# Mutating a nanobody against a Bacillaceae NUDIX hydrolase

The most distinctive residue at this site on the target, a Bacillaceae NUDIX hydrolase, is the leucine ending the modelled chain, which rests against the nanobody's framework.

Target: MYLYGPLAGSFTVMEKESKFLLCYNTYRKQWELPAGKREENETPRECAVRELYEETGQRPAELDFLGLMKLEKSDGEIKYNPVYYGQLAKLLPFSENEETDQIMLWDLSADIGTMDKIDRKLLQVVAGNL

Starting nanobody: QVQLQESGGGLVQAGGSLRLSCTASGRSFVGMSMGWFRQAPGKDREFVAAIRWSGGSTDNAGSVKGRFTISRDNAKNTVYLQMNSLKPEDTAVYYCAARVFTPGGGLQPTVYWGQGTQVTVSS

Computed backbone of the complex, before any changes:
Amino acid sequence: MYLYGPLAGSFTVMEKESKFLLCYNTYRKQWELPAGKREENETPRECAVRELYEETGQRPAELDFLGLMKLEKSDGEIKYNPVYYGQLAKLLPFSENEETDQIMLWDLSADIGTMDKIDRKLLQVVAGNL
Amino acid sequence: QVQLQESGGGLVQAGGSLRLSCTASGRSFVGMSMGWFRQAPGKDREFVAAIRWSGGSTDNAGSVKGRFTISRDNAKNTVYLQMNSLKPEDTAVYYCAARVFTPGGGLQPTVYWGQGTQVTVSS
């Protein structure tokens, strides 16, 4: 139960062997963390699981809730995005779809081209070292 | 919520070796990385080495590259710093640190510190 204002869609940060799962959005033409809006009667956790699967084909056994990412939109509206973390034992097969045509495990250092700036900042927080 | 217990410090002659250990205890180690910092008298605390708990990716300060190796034993919740070819300038208090997220605690990780262990390298 969260005490903050309206909740927006859920994000997942999935880690496998110190690399992090990204999906390439064909519409926005950029790398993104798996994320999406809640459907009617869906909990934030259910949203995270569904969007992760829809966008990347991945089904982790466990997701840990990390917290809420506060995001101020261009019109000044403030929303809070639940963020989940999990580990992948195996990378399951991926089939491209309307929204996502590639996935990757990124080591935070390789040049991958364009990545959503908000998603990059979130990943830097979660995947940071000492 | 995370406690760190260090061991392995001491006095050693230049060219010698020591192995530091740090054991973490607590309820949750989400997104954890662990490592070592050191502080010599009159100097700022400086990064030495870190290891990411998931996958074991490591990072080392340039000044210790090739001489110090960080490793982990997940079954024992322990990180090790193997220090070889020690030099007098490695003399410092070595601090274990852990960067951890608490479930439901927000997107601000907490850094926990050990009490430090003295390493003295004599010429």
């Amino acid at each position: 139960m969260y005490l903050y204002g309206p909740l927006a869609g859920s994000f997942t940060v999935m880690e496998k062997e110190s690399k992090f799962l990204l999906c390439y959005n064909t519409y926005r033409k950029q790398w993104e963390l798996p994320a999406g809006k809640r459907e009617e009667n869906e909990t934030p956790r259910e949203c995270a699981v569904r969007e992760l699967y829809e966008e990347t084909g991945q089904r982790p056994a466990e997701l840990d809730f990390l917290g809420l990412m506060k995001l101020e939109k261009s019109d000044g509206e403030i929303k809070y995005n639940p963020v989940y973390y999990g580990q992948l034992a195996k990378l399951l097969p991926f089939s491209e779809n309307e929204e996502t045509d590639q996935i990757m495990l990124w080591d935070l250092s390789a040049d991958i081209g364009t990545m959503d700036k908000i998603d990059r900042k979130l990943l830097q927080v979660v995947a940071g070292n000492l | 919520q995370v406690q760190l217990q260090e061991s392995g410090g001491g006095l050693v002659q230049a060219g010698g070796s020591l192995r530091l250990s740090c054991t973490a205890s607590g309820r949750s180690f989400v997104g954890m990385s662990m490592g070592w910092f050191r502080q010599a008298p009159g100097k700022d605390r400086e990064f030495v080495a870190a290891i990411r708990w998931s996958g074991g990716s490591t990072d080392n300060a340039g000044s210790v590259k090739g001489r110090f190796t960080i490793s982990r034993d997940n079954a024992k919740n322990t990180v090790y710093l193997q220090m070889n070819s020690l030099k007098p300038e490695d003399t410092a208090v070595y601090y274990c640190a852990a960067r951890v997220f608490t479930p439901g605690g927000g997107l601000q990780p907490t850094v926990y510190w050990g009490q430090g262990t003295q390493v003295t390298v004599s010429s």

That leucine, Leu130, initially meets binder Phe37, Ala50, Ala97 and Arg99. CDR2 reaches target Glu15 and Ser18, while CDR3 covers a hydrophobic patch around target Leu66. All structures and outcomes here come from computer prediction, with nothing measured in an assay. Each mutant is made from, and compared with, the best nanobody so far, called the template.

## 1. Gly105Val and Gly106Pro

This CDR3 pair is expected to enhance affinity and becomes the template. Gly105 only grazes target Leu66, whereas Val105 nestles among target Tyr2, Tyr4, Leu68 and Tyr80. Pro106, lacking an amide hydrogen, loses glycine's backbone hydrogen bond to Leu66. The added hydrophobic burial plausibly outweighs that loss.

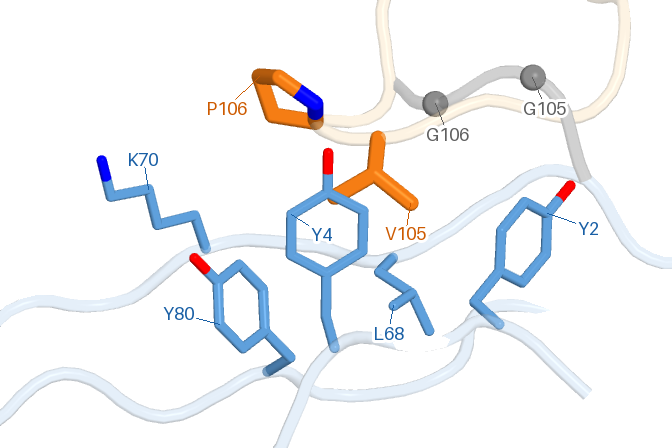
Gly105Val and Gly106Pro, with old residues gray and new ones orange, beside target Tyr2, Tyr4, Leu68 and Tyr80 in blue. Dashes in these pictures mark polar contacts in a single prediction; the discussion ignores those that don't recur across predictions.

## 2. Arg99Ser and Val105Ala

Predicted affinity falls sharply, so the template stays. In CDR3, Arg99 hydrogen-bonds to the backbone of target Val125 and Gly128; serine keeps only the packing against Leu130. Ala105 scarcely reaches the aromatic cluster that valine contacts. Either truncation could be costly.

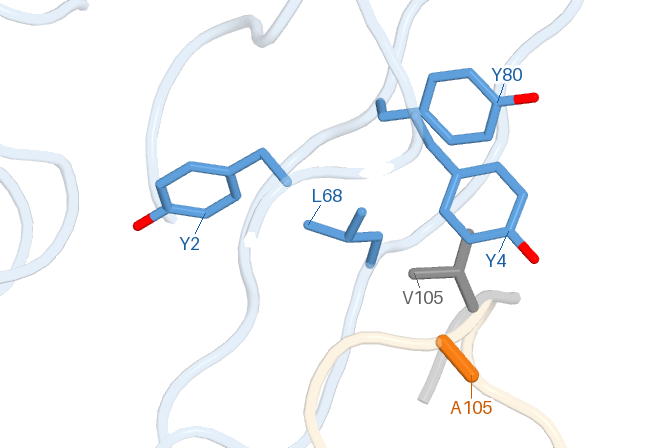
Val105Ala beside target Tyr2, Tyr4, Leu68 and Tyr80.

## 3. Gly56Val and Arg99Val

These mutations are expected to reduce affinity greatly and are dropped. No reliable binding arrangement emerges, so only the old contacts offer clues. CDR2's Gly56 merely brushes target Glu17 and Ser18, while a valine side chain at 99 cannot donate arginine's hydrogen bonds.

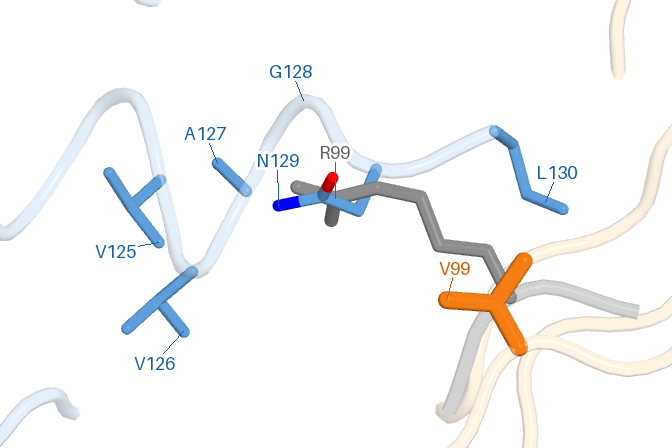
Arg99Val with target residues Val125 through Leu130.

## 4. Arg52Glu and Arg99Asn

Much weaker binding is predicted, with no dependable pose, and the template stands. CDR2's Arg52 forms a salt bridge with target Glu15, which glutamate would probably repel. Asn99 can donate hydrogen bonds but may be too short to reach the target backbone.

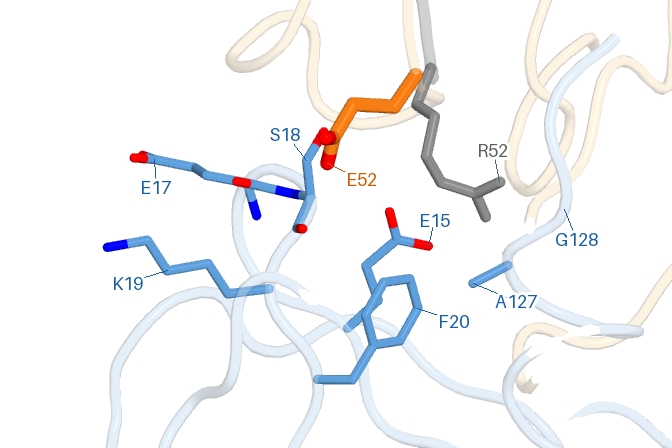
Arg52Glu overlaid on the template's pose, near target Glu15, Ser18 and Ala127.

## 5. Ser33Arg and Phe101Ser

A large drop in expected affinity rules this pair out. In CDR1, Arg33 gains packing and a hydrogen bond with target Asn129. In CDR3, however, Ser101 hardly touches target Leu66, Val125 and Val126, which phenylalanine covers. CDR2 also loses its bonds to target Ser18. The new polar contact apparently cannot repay these losses.

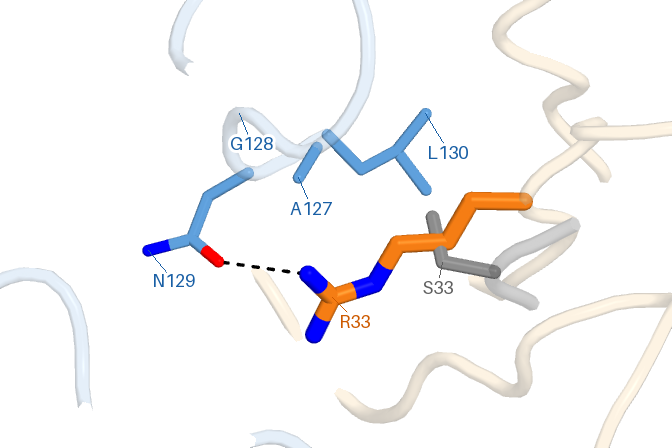
Ser33Arg beside target Ala127, Gly128, Asn129 and Leu130.

## 6. Ala50Leu and Gly104Met

Modelled affinity improves, and both mutations are kept. In CDR2, Leu50 lies against target Asn129 and Leu130, probably filling space that alanine leaves open. CDR3's Met104 retains the backbone bond with target Leu68 but loses the one to Tyr2. Elsewhere, binder Met32 gains contact with target Tyr85 and Val126, and binder Arg52 bonds to Asn129. Neither mutation can be credited alone.

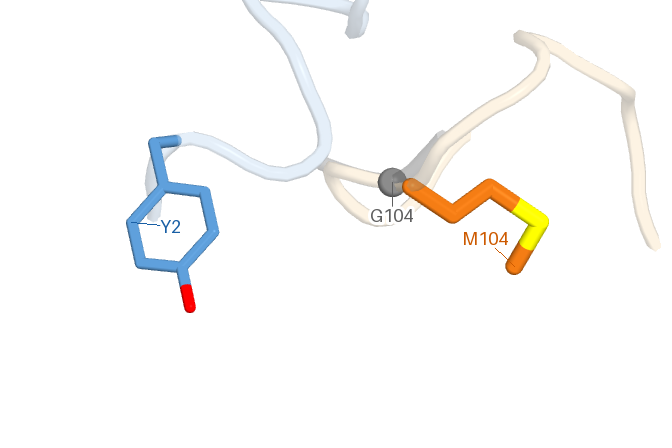
Gly104Met near target Tyr2.

## 7. Trp53Tyr and Arg99Gly

This mutant is expected to bind far more weakly and is set aside, its placement uncertain. CDR2's Trp53 has only a glancing contact with target Gln87. Glycine at 99 removes the whole side chain that holds the target's tail, which seems the likelier problem.

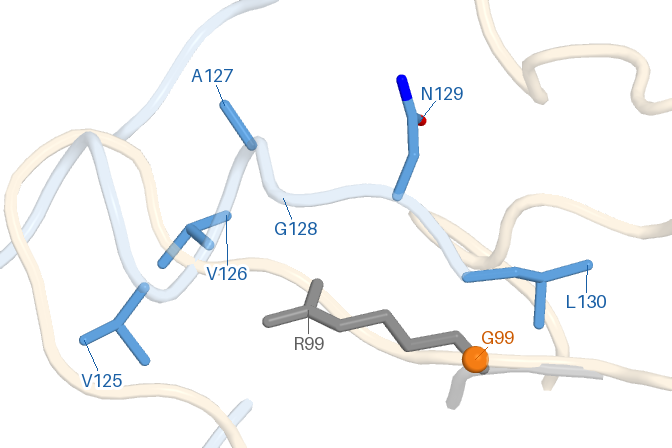
Arg99Gly overlaid on the template's pose, with target Val125 through Leu130.

## 8. Ser57Pro and Pro103Ala

Together these are expected to enhance affinity, giving a new template. CDR3's Ala103 keeps proline's contact with target Phe65 and adds a backbone hydrogen bond with Leu66, plausibly through its freed amide. Pro57 sits at the interface edge, as serine does, but may shape CDR2: binder Ser54 gains a backbone bond with target Glu17. Binder Met32 loses contact with target Val126.

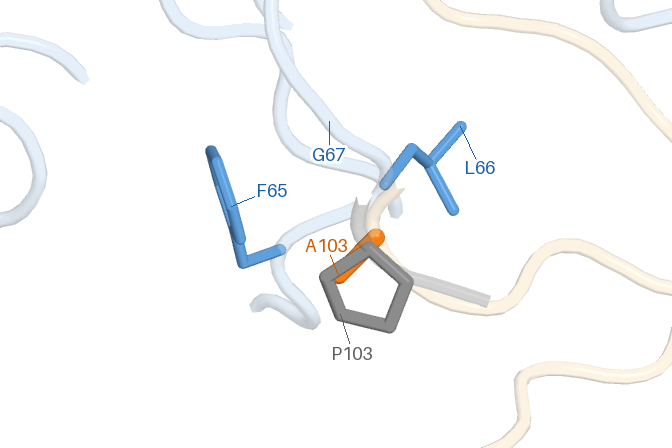
Pro103Ala alongside target Phe65, Leu66 and Gly67.

## 9. Ser54Tyr and Met104Phe

The prediction is a steep loss of affinity, so neither is adopted. CDR2's Ser54 hydrogen-bonds with target Glu15, Glu17 and Ser18. Tyrosine trades those bonds for broader packing, including target Phe20 and Tyr85, and a backbone bond to Gln87. Binder Val30 and Met32 lose contacts, suggesting that added bulk shifts the nanobody. Phe104 preserves the backbone bond with target Leu68.

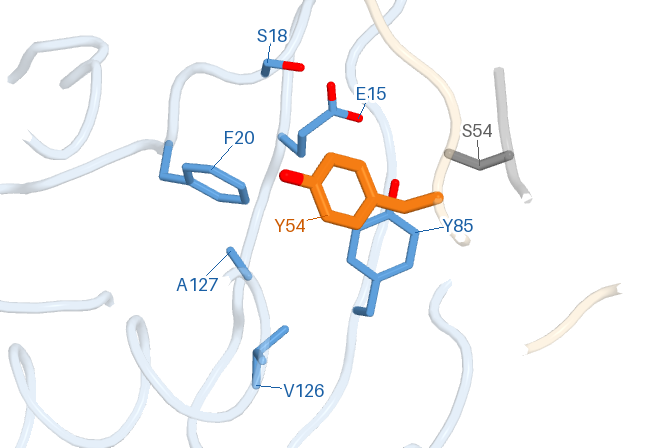
Ser54Tyr among target Glu15, Ser18, Phe20 and Tyr85, with the template overlaid on the new pose.

## 10. Ala98Met and Phe101Val

These CDR3 mutations are expected to reduce affinity substantially, leaving the template unchanged. Either residue at 98 only skims target Leu130. Val101 is hydrophobic but largely loses phenylalanine's contact with target Leu66, Val125 and Val126, so size probably matters too. Binder Arg99 also loses its bond to Val126, and binder Ala103 its packing against target Phe65.

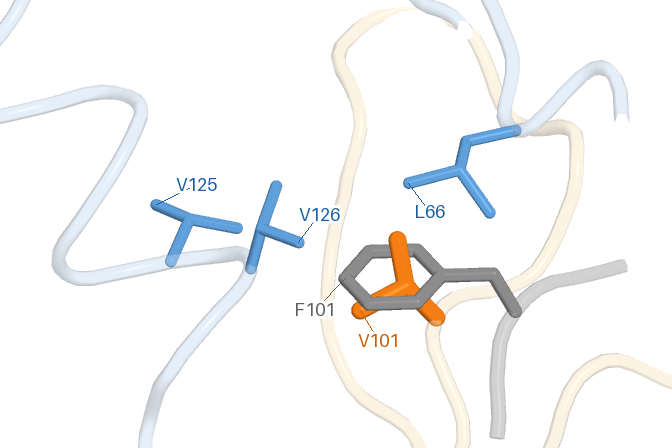
Phe101Val facing target Leu66, Val125 and Val126.

## 11. Gly35Asp and Ser54Arg

Computed affinity is far lower, no trustworthy pose is found, and the pair is discarded. CDR1's Gly35 lies close to target Leu130, an awkward neighbour for a charged aspartate. Arginine at 54 is probably too long to reproduce serine's close hydrogen bonds.

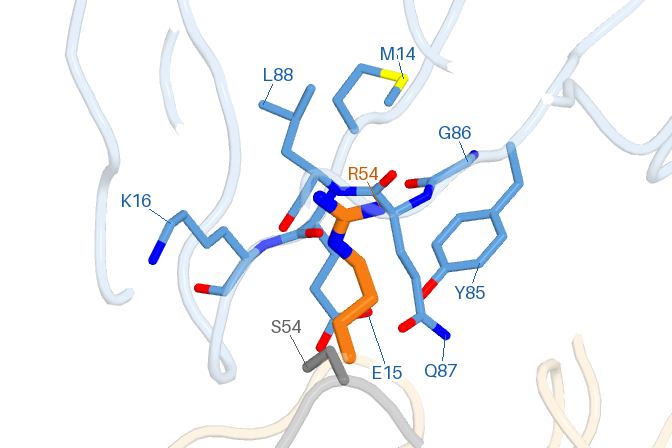
Ser54Arg overlaid on the template's pose, near target Glu15, Lys16, Tyr85 and Gln87.

## 12. Ser33Gly and Phe101Arg

Expected affinity drops heavily, and the template is retained. Ser33 only lightly contacts the target's tail, whereas Phe101 covers nonpolar side chains. The mutant's pose is unresolved, but burying arginine's charge there would likely be costly.

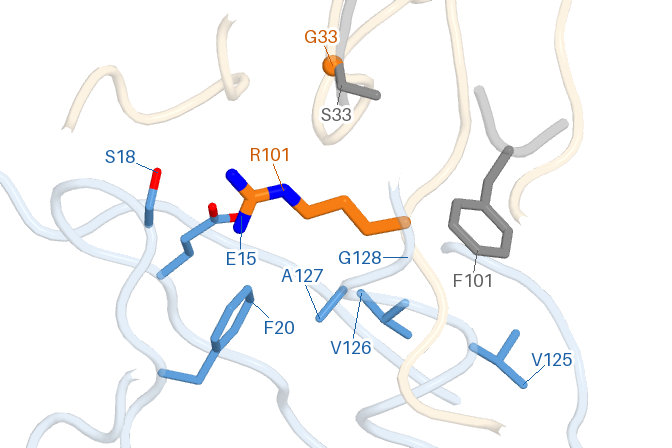
Phe101Arg and Ser33Gly overlaid on the template's pose, with target Glu15 and Val125 through Gly128.

## 13. Arg99Lys and Phe101Ser

This combination is expected to reduce affinity severely and goes no further. Lysine keeps the charge but lacks the branched guanidinium with which Arg99 bonds to the backbone of target Val125, Val126, Gly128 and Asn129. With the ring at 101 also gone and no credible pose, lysine's own effect is unknown.

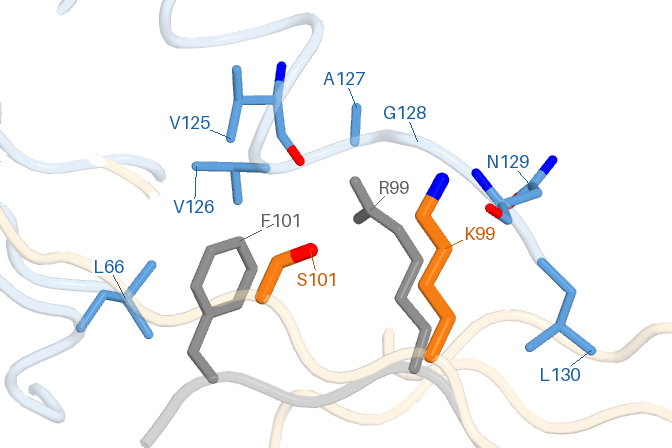
Arg99Lys and Phe101Ser overlaid on the template's pose, with target Leu66 and Val125 through Leu130.

## 14. Ser54Arg and Arg99His

A major loss of affinity is predicted, so the template holds. The mutant cannot be placed with confidence. Arg54 may crowd the target loop at Glu17 and Ser18 where serine fits, and histidine offers neither the reach nor the steady charge of Arg99.

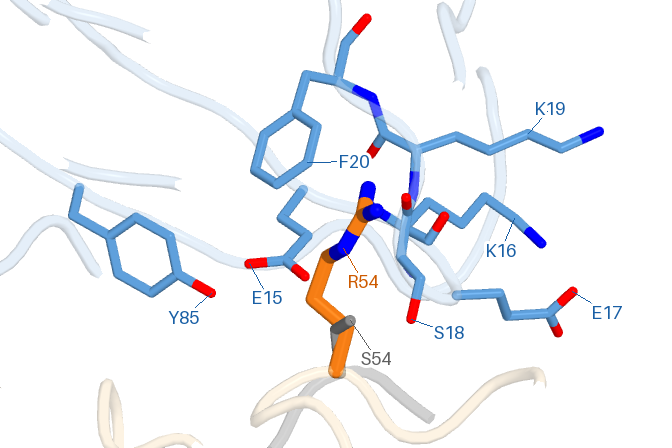
Ser54Arg overlaid on the template's pose, beside target Glu15 through Phe20 and Tyr85.

## 15. Pro57Phe and Leu107Asp

Modelled binding weakens greatly, the pose is uncertain, and both mutations are rejected. CDR3's Leu107 rests on target Leu66, Gly67 and Val83 and pairs with the Leu68 backbone. Aspartate would presumably pay to shed water in that nonpolar spot. Replacing the peripheral Pro57 could also alter CDR2's shape.

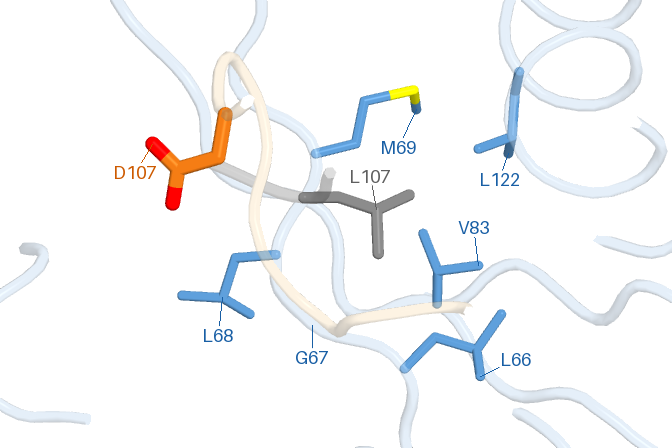
Leu107Asp overlaid on the template's pose, near target Leu66, Gly67, Leu68 and Val83.

## 16. Arg52Asn and Arg99Tyr

Replacing both arginines is expected to reduce affinity markedly, and the template remains. No convincing complex is predicted. Asn52 cannot form the salt bridge with target Glu15, and tyrosine's rigid ring seems poorly suited to Arg99's backbone bonds.

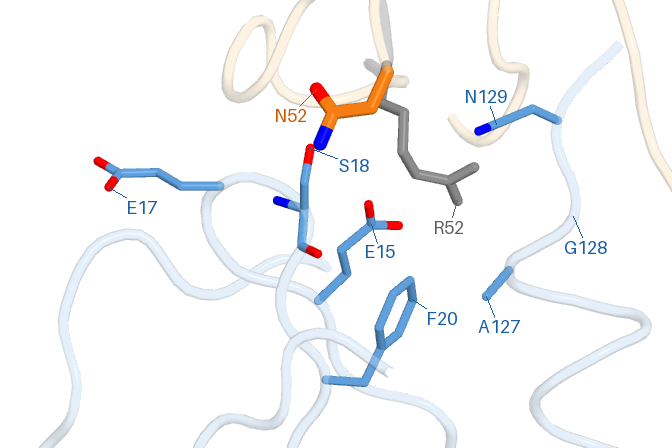
Arg52Asn overlaid on the template's pose, near target Glu15, Ser18 and Ala127 through Asn129.

## 17. Met104Phe and Val105Ile

Predicted affinity is essentially unchanged, so the template is kept. Phe104 loses the backbone bond with target Leu68, while Ile105 still contacts target Tyr4 and Leu68 but no longer Tyr80. The contacts do not explain why these losses cost so little. This tolerance hints that Ser54Tyr is the greater problem in mutant 9.

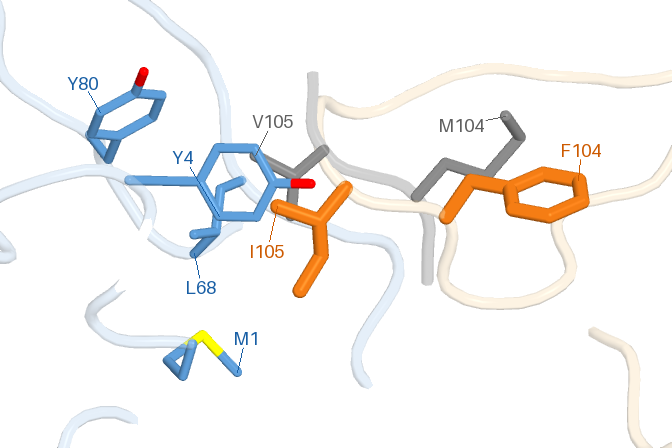
Val105Ile and Met104Phe beside target Met1, Tyr4, Leu68 and Tyr80.

## What this target wants from a binder

The best design is mutant 8, carrying Ala50Leu, Ser57Pro, Pro103Ala, Gly104Met, Gly105Val and Gly106Pro. Its interface is confidently modelled, and its expected affinity is far above that of the starting nanobody.

Final nanobody: QVQLQESGGGLVQAGGSLRLSCTASGRSFVGMSMGWFRQAPGKDREFVALIRWSGGPTDNAGSVKGRFTISRDNAKNTVYLQMNSLKPEDTAVYYCAARVFTAMVPLQPTVYWGQGTQVTVSS

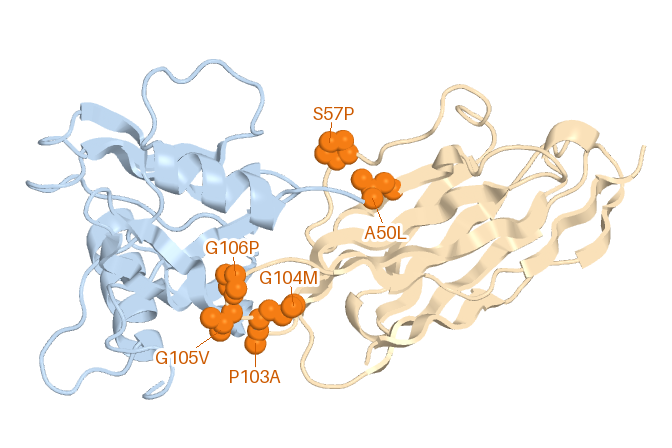
The final complex, with the target pale blue, the binder pale orange and side chains that differ from the start as orange spheres.

Because the mutations come in pairs, preferences at single positions are inferences. Around the target's tail, the predictions favor binder Arg99 for backbone hydrogen bonds, Arg52 for bridging to target Glu15, and leucine at 50 against target Leu130.

On the hydrophobic face, they favor a large ring at binder position 101, leucine at 107, and valine or isoleucine at 105. Alanine at 103 lets CDR3 extend its backbone pairing with the target strand, while 104 appears more tolerant. Binder position 54 seems to suit a small hydrogen-bonding residue such as serine.

The predictions argue against replacing either arginine, shrinking Phe101, adding bulk at 54, or putting charge at binder positions 35, 101 or 107, next to the target's nonpolar side chains.